A helical lysine, salt-bridged to an antibody aspartate and flanked by phenylalanines, marks this site on the target, an NTP pyrophosphohydrolase MazG-like domain-containing protein.

Target sequence: MEIDKFQKLIEEMYLKKDAKRGLSKTFMWFTEEVGELSRALRENNKEALKKEFADVLAWLFTLASLSGIKMEETIDKYTAGCPVCSRIPCACKEE

Starting antibody Fv: VH: QVQLVQSGAEVKKPGASVKVSCKAFGYTFTVSFIHWVRQAPGQGLEWVGWIYPFSGSTNYAQKFQGRVTMTRDTSISTAYMELSRLRSDDTAVYYCARGDFQIVALDIWGQGTMVTVSS VL: DIQMTQSPSSVSASVGDRVTIACRASESLVDTVNWYQQRPGKAPQLLIYADDNLYSGVPSRFSGSGSGTDFTLTINSLQPEDFATYYCQQTDDFPFTFGGGTKLEIK

A model of the two together, with the target as the first chain:
Amino acid sequence: MEIDKFQKLIEEMYLKKDAKRGLSKTFMWFTEEVGELSRALRENNKEALKKEFADVLAWLFTLASLSGIKMEETIDKYTAGCPVCSRIPCACKEE
Amino acid sequence: QVQLVQSGAEVKKPGASVKVSCKAFGYTFTVSFIHWVRQAPGQGLEWVGWIYPFSGSTNYAQKFQGRVTMTRDTSISTAYMELSRLRSDDTAVYYCARGDFQIVALDIWGQGTMVTVSS
Amino acid sequence: DIQMTQSPSSVSASVGDRVTIACRASESLVDTVNWYQQRPGKAPQLLIYADDNLYSGVPSRFSGSGSGTDFTLTINSLQPEDFATYYCQQTDDFPFTFGGGTKLEIK
Repeated sequence: MEIDKFQKLIEEMYLKKDAKRGLSKTFMWFTEEVGELSRALRENNKEALKKEFADVLAWLFTLASLSGIKMEETIDKYTAGCPVCSRIPCACKEE
Repeated sequence: QVQLVQSGAEVKKPGASVKVSCKAFGYTFTVSFIHWVRQAPGQGLEWVGWIYPFSGSTNYAQKFQGRVTMTRDTSISTAYMELSRLRSDDTAVYYCARGDFQIVALDIWGQGTMVTVSS
Repeated sequence: DIQMTQSPSSVSASVGDRVTIACRASESLVDTVNWYQQRPGKAPQLLIYADDNLYSGVPSRFSGSGSGTDFTLTINSLQPEDFATYYCQQTDDFPFTFGGGTKLEIK
């Protein structure tokens, strides 16, 4: 499934709820889901982990839609290598 | 200046349709909901629905489902509400209003468009 | 639909008075009541959002309070420009219903 089609599908499922919830509460739910992903990473269960990644992804796409950001366009930042050093693999030092 | 400017007053006969426009100025049109609210003469406010200009998604009050269509043209920052099969009790001032997503409230209102339905 | 019942339907008061307007929801709400002012011949203007938050540029004599099903708008030290009709609105569920309005008349 294409990135733009997935974003549209998530809007079709949830935009009514998002309109009532607002951006701030939507972000709070996203952070809760990131916490659930963190827990799943510690528990070594691939089925649960796949579900938590999917949930985090769906909330992230919701935030993008509410911010007027097309997720398909965001990947351009990385398509020519590291955004700082332009290399693949990245040659930047960690500090 | 943040503002919403609506099209002018309309007089229609029963059974006709009306299309009201709402042009946005001074903010990013695509990232706020546009709500439509009507007010019959001497009456209170009644919510009709919203459109989200980013995607074109809509939500209508059940009372208007099947008769109302909300659209937008993002190239000119304009939202539209079309109401069909008009009847005399559709006579009202129709407002568009910006739904501020952060506070979930109608913080900027258009000046209103009087729609009169009479034989 | 969530019904919003406003009372009183009208009130007369003098400049300097404290006025309280009530709004009762048909079911319990959590931080989802807005208040609007409508002057004669004008569009509504936002005063209070999410029960008790003052919108930018609104005088501090306006305040909102309440929880559950019972909500109030209070105007302290009424001014001549406060002559208007006031509406509550819930945003807990669609349709975003309004109260019937309270007309404030200044003696």

All structures and binding changes here are computed predictions, not laboratory measurements. Each mutant is built on and compared with the reference, the best design so far. Antibody residues are marked heavy or light, unmarked ones are the target's, and numbering runs sequentially along each chain.

## Heavy V31Y

Heavy V31, in CDR-H1, grazes L66, S67 and G68. What happens with a tyrosine here?

Prediction: The calculation disfavors it. The mutant has no reliable placement, so crowding by the larger ring is only a guess.

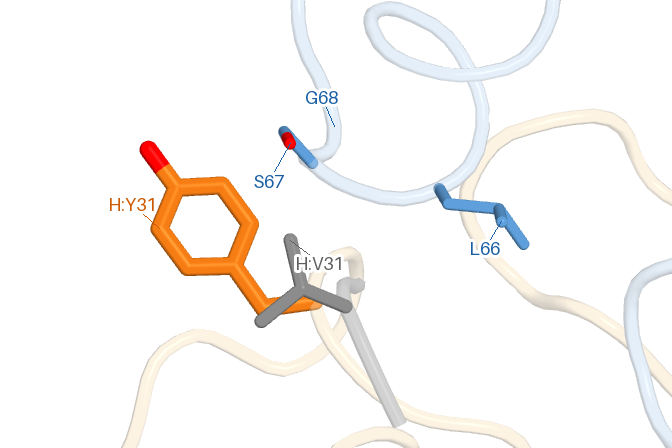
Heavy V31Y near L66, S67 and G68, with the old side chain gray, the new orange and target residues blue. The close-ups each come from a single predicted structure, whose polar contacts are dashed; some don't hold up in repeat predictions, and the text doesn't count them.

## Light D92F

Light D92, in CDR-L3, just reaches K20. How does phenylalanine compare?

Prediction: About even, and the reference stays. The ring also only skims K20, while heavy Q102 loses its hydrogen bond to S24.

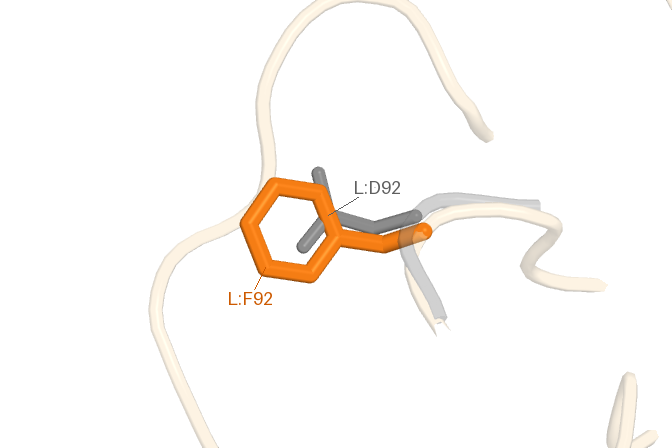
Light D92F, with no target residue near enough to draw.

## Heavy F54L

Heavy F54, in CDR-H2, rests against E11, S65, G68, I69 and K70. What does leucine do there?

Prediction: A large predicted loss, with no dependable pose. Leucine is still hydrophobic, so the ring's broad, flat shape probably matters.

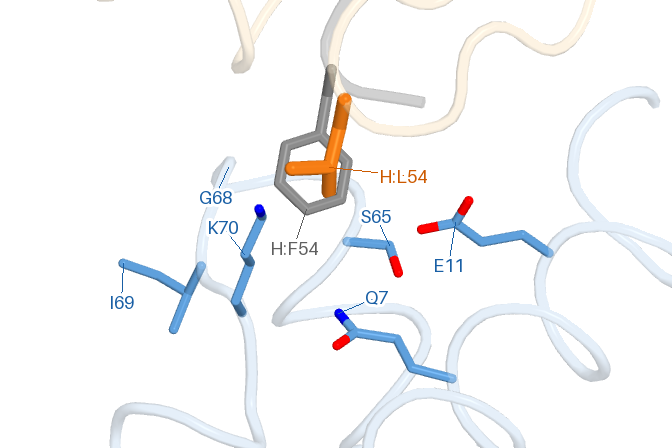
Heavy F54L with Q7, E11, S65, G68, I69 and K70.

## Heavy N59E

Heavy N59, in CDR-H2, lies against K16. How does glutamate fare beside that lysine?

Prediction: It is strongly disfavored by the calculation. The pose is uncertain, but the longer side chain may fit too poorly to benefit from the opposite charge.

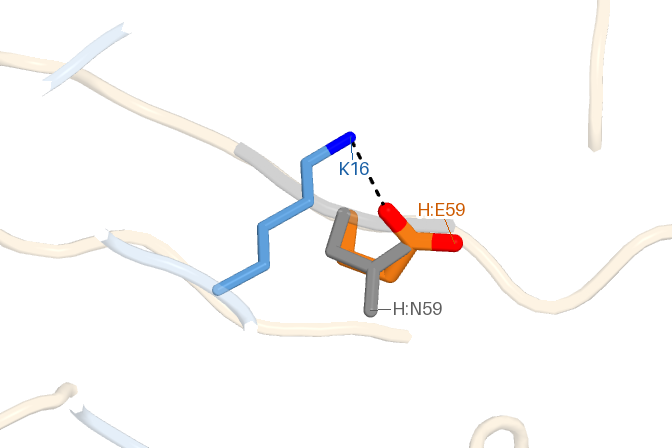
Heavy N59E beside K16.

## Heavy F33V

Heavy F33, in CDR-H1, covers L15 and A19. What follows from shrinking it to valine?

Prediction: The predicted loss is large. No trustworthy pose emerges, though valine is plausibly too short to cover this nonpolar patch of helix.

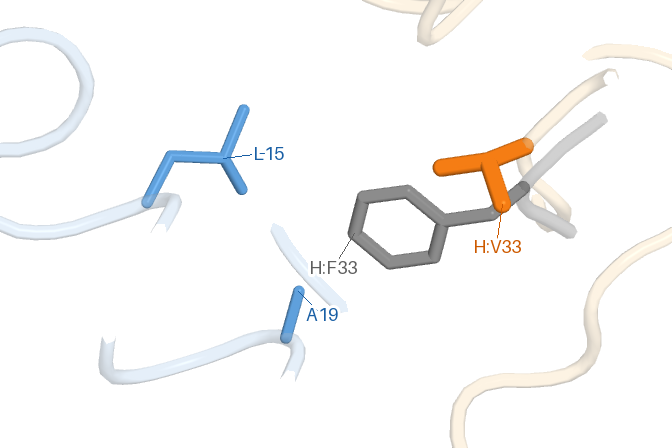
Heavy F33V with L15 and A19.

## Heavy Y52N

Heavy Y52, in CDR-H2, contacts L15 and hydrogen-bonds to the backbone of S65 and L66. What if it becomes asparagine?

Prediction: The calculation strongly disfavors this mutant and cannot place it with confidence. Asparagine can hydrogen-bond, but likely lacks the ring's reach and packing surface.

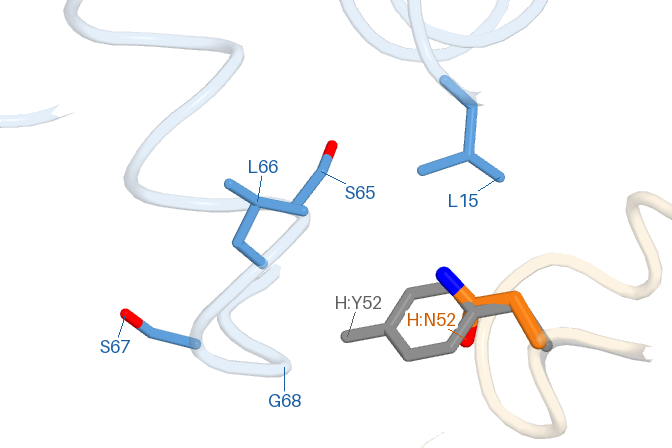
Heavy Y52N, overlaid on the reference pose, with L15 and S65 through G68.

## Heavy Q102D

Heavy Q102, in CDR-H3, hydrogen-bonds to S24. How does the shorter, charged aspartate compare?

Prediction: A predicted gain, making this the new reference. Aspartate keeps a bond to S24 and adds one to its backbone. S24 sits near the start of a helix, where exposed backbone amides probably suit a carboxylate.

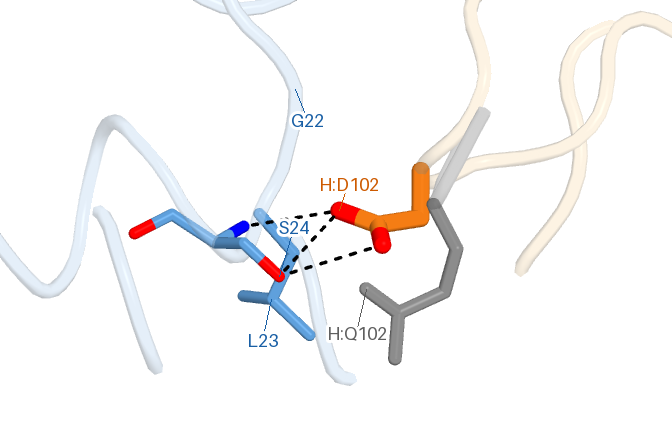
Heavy Q102D with G22, L23 and S24.

## Heavy N59Q

Heavy N59 still leans on K16. What comes of glutamine, the same amide on a longer arm?

Prediction: A large predicted loss, without a reliable pose. Since glutamine is neutral and shares glutamate's fate, length seems a likelier cause than charge.

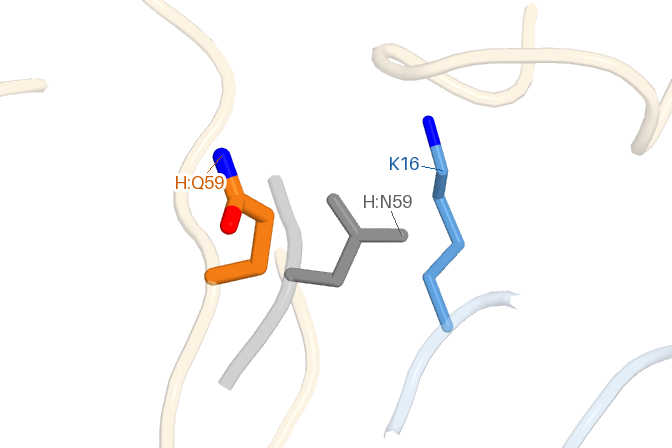
Heavy N59Q beside K16.

## Heavy F54N

In this reference, heavy F54 lies across S65, G68, I69 and K70. How does a small polar asparagine fare?

Prediction: It is heavily disfavored by the calculation, and its placement is unclear. Together with leucine, it suggests that this surface prefers an aromatic face.

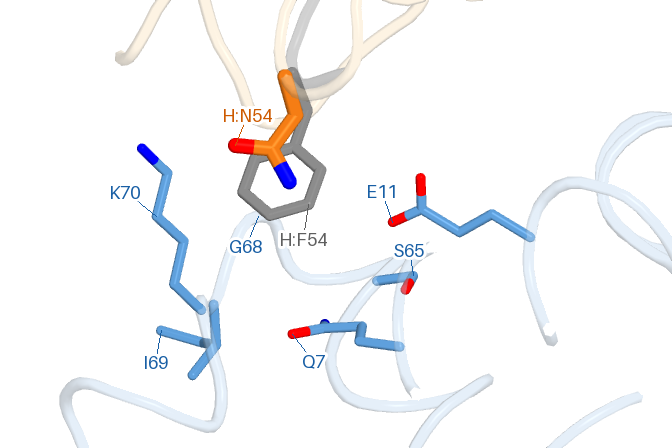
Heavy F54N with Q7, E11, S65, G68, I69 and K70.

## Light F94Y

Light F94, in CDR-L3, sits against K16 and K20. What does tyrosine's extra hydroxyl do?

Prediction: The mutation is favored by the calculation and joins the reference. The ring keeps both lysine contacts, and a new hydrogen bond to the K16 backbone likely explains the gain.

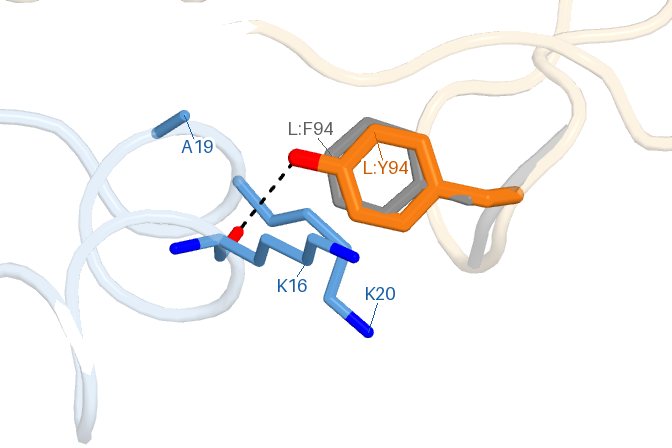
Light F94Y with K16, A19 and K20.

## Heavy Y52H

Heavy Y52 presses on L15 and S65 and bonds to the backbone of S65 and L66. What happens with histidine's smaller ring?

Prediction: Little changes, so tyrosine stays. Histidine keeps the L15 contact, but the backbone bonds disappear, as does the bond from heavy S55 to E11. Given asparagine's result, a ring against L15 may matter more than those bonds.

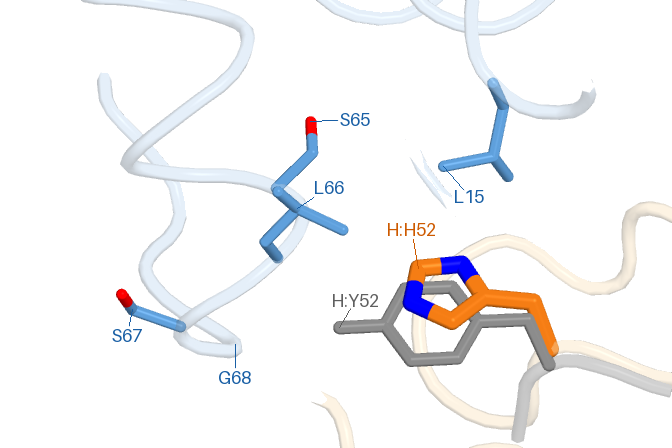
Heavy Y52H with L15 and S65 through G68.

## Heavy V104L

Heavy V104, in CDR-H3, touches K20. What does leucine's longer reach do?

Prediction: The result is neutral, and valine remains. Leucine meets R21 instead, while heavy F101 gains contact with L66 and loses its backbone bond to L23. These shifts may cancel.

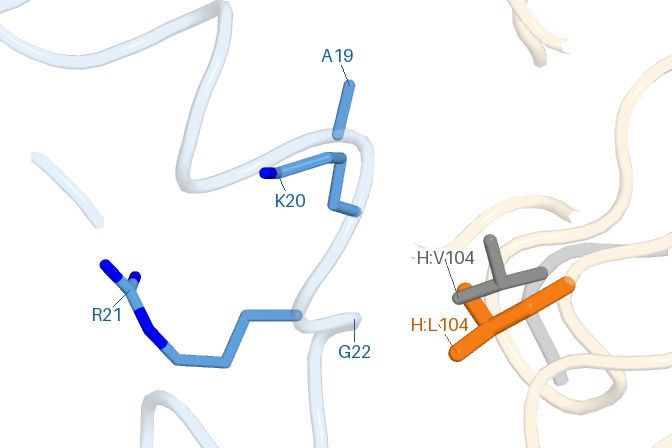
Heavy V104L with A19, K20, R21 and G22.

## Heavy D102L

Heavy D102 hydrogen-bonds to S24, including its backbone. How does the similarly shaped but nonpolar leucine compare?

Prediction: A predicted loss. Leucine settles against L23, which apparently does not repay the missing hydrogen bonds.

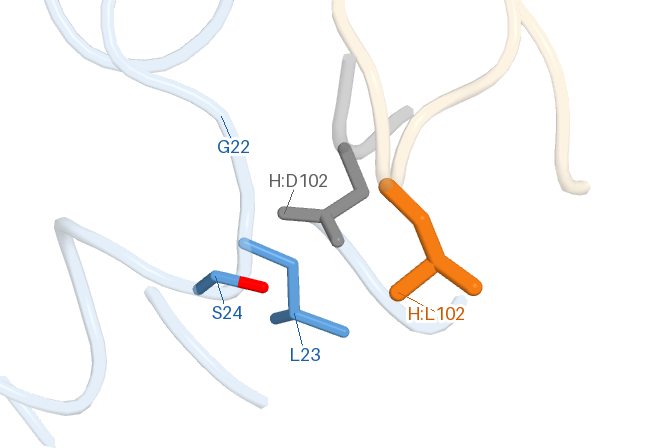
Heavy D102L with G22, L23 and S24.

## Light Y94D

Light Y94 lies along K16 and K20 and bonds to the K16 backbone. What if aspartate faces these lysines?

Prediction: The calculation disfavors it. Aspartate only brushes K16, although heavy V31 picks up contact with S67. Negative charge seems a poor substitute for the ring's packing and reach.

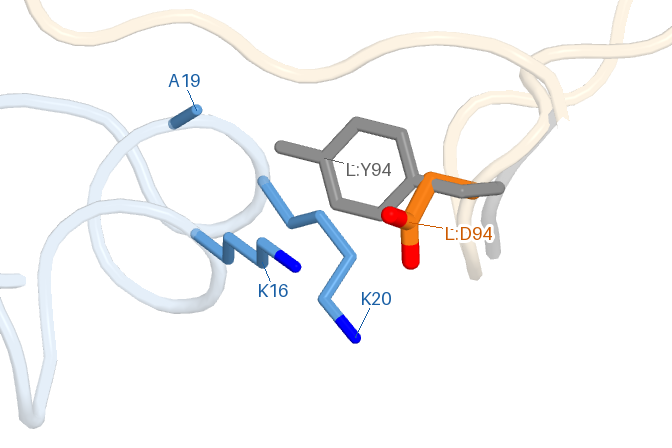
Light Y94D with K16, A19 and K20.

## Heavy F101N

Heavy F101, in CDR-H3, rests on L23, and their backbones share a hydrogen bond. What does asparagine do here?

Prediction: It brings a predicted gain and is carried forward. The L23 backbone bond survives and another forms to the backbone of L66. That bond may outweigh the packing lost, both here and between heavy F33 and L15.

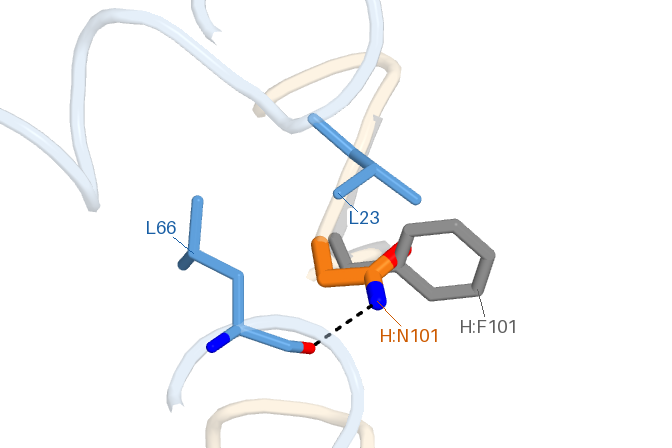
Heavy F101N with L23 and L66.

## Light Y94D with heavy N101

In the updated reference, light Y94 contacts K16 and bonds to its backbone. How does aspartate fare in this setting?

Prediction: Again a predicted loss. Aspartate scarcely reaches K16 and K20. Heavy V31 gains contact with S67 and heavy F33 with L15, while heavy D102 loses contact with L23. Removing the ring and its hydrogen bond remains the likely cost.

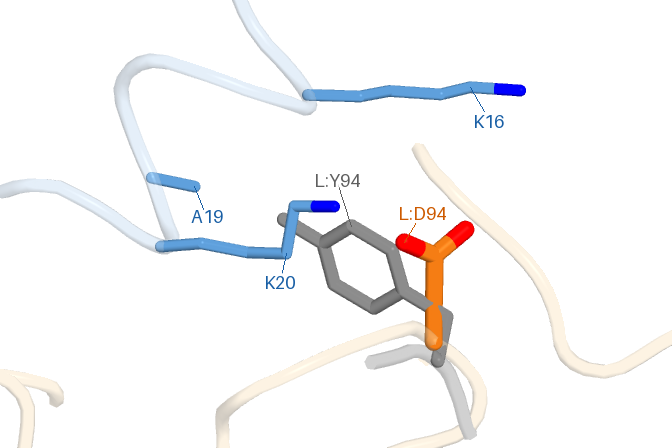
Light Y94D with K16, A19 and K20.

## Heavy N59L

Heavy N59 remains against K16. What happens when leucine replaces it?

Prediction: Essentially no change, so asparagine is retained. Leucine keeps the K16 contact. It branches at the same point as asparagine, unlike glutamate and glutamine, suggesting that shape counts more than polarity here.

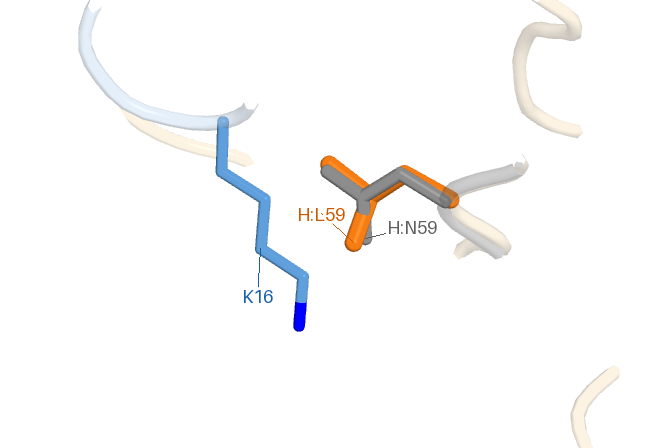
Heavy N59L beside K16.

## Heavy W50M

Heavy W50, in CDR-H2, spans L15, K16 and A19. How does flexible methionine compare?

Prediction: This mutant is disfavored by the calculation. Methionine makes only glancing contact with A19, and heavy S55 loses its bond to E11. Covering this helix face probably takes the wide indole ring.

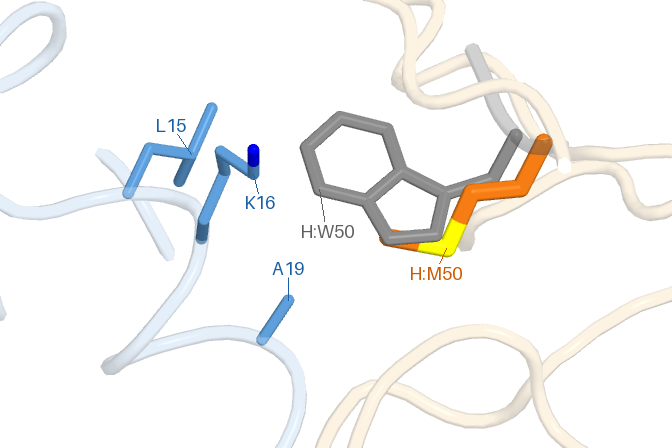
Heavy W50M with L15, K16 and A19.

## The resulting design

The best design of the series combines heavy Q102D, light F94Y and heavy F101N. The calculation strongly favors it over the start, though confidence in its modelled interface is moderate.

Final sequence: VH: QVQLVQSGAEVKKPGASVKVSCKAFGYTFTVSFIHWVRQAPGQGLEWVGWIYPFSGSTNYAQKFQGRVTMTRDTSISTAYMELSRLRSDDTAVYYCARGDNDIVALDIWGQGTMVTVSS VL: DIQMTQSPSSVSASVGDRVTIACRASESLVDTVNWYQQRPGKAPQLLIYADDNLYSGVPSRFSGSGSGTDFTLTINSLQPEDFATYYCQQTDDYPFTFGGGTKLEIK

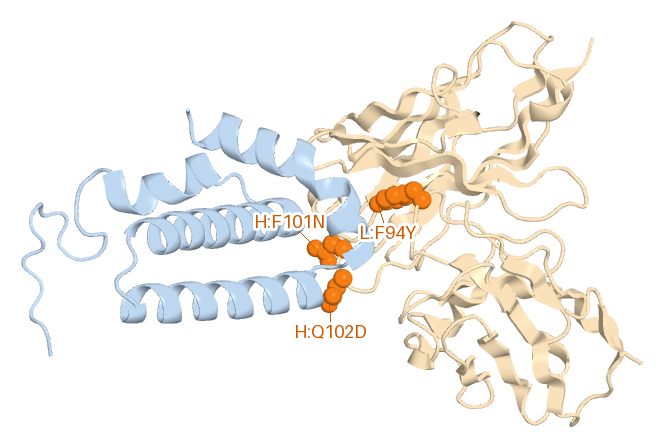
The final complex, with the target pale blue, the antibody pale orange and side chains that differ from the start as orange spheres.

## What this target wants

The predictions favor an aromatic core: heavy F33 and heavy W50 against the helix bearing L15 and A19, heavy F54 across S65 and the G68 to K70 loop, and tyrosine or histidine at heavy 52. Every nonaromatic replacement tried at these positions is a predicted loss.

Around that core, they favor side chains that hydrogen-bond to the target's backbone: aspartate at heavy 102 for S24, asparagine at heavy 101 for L66, and tyrosine at light 94 for K16. In the final model, light D93 and light F96 hold K20, though neither is varied. Phenylalanine at light 92 and leucine at heavy 104 are tolerated without gain.

Heavy 59 fares best with a compact asparagine or leucine. The predictions argue against glutamate or glutamine there, tyrosine at heavy 31, leucine at heavy 102, and trading the ring at light 94 for an acid simply because lysines are nearby.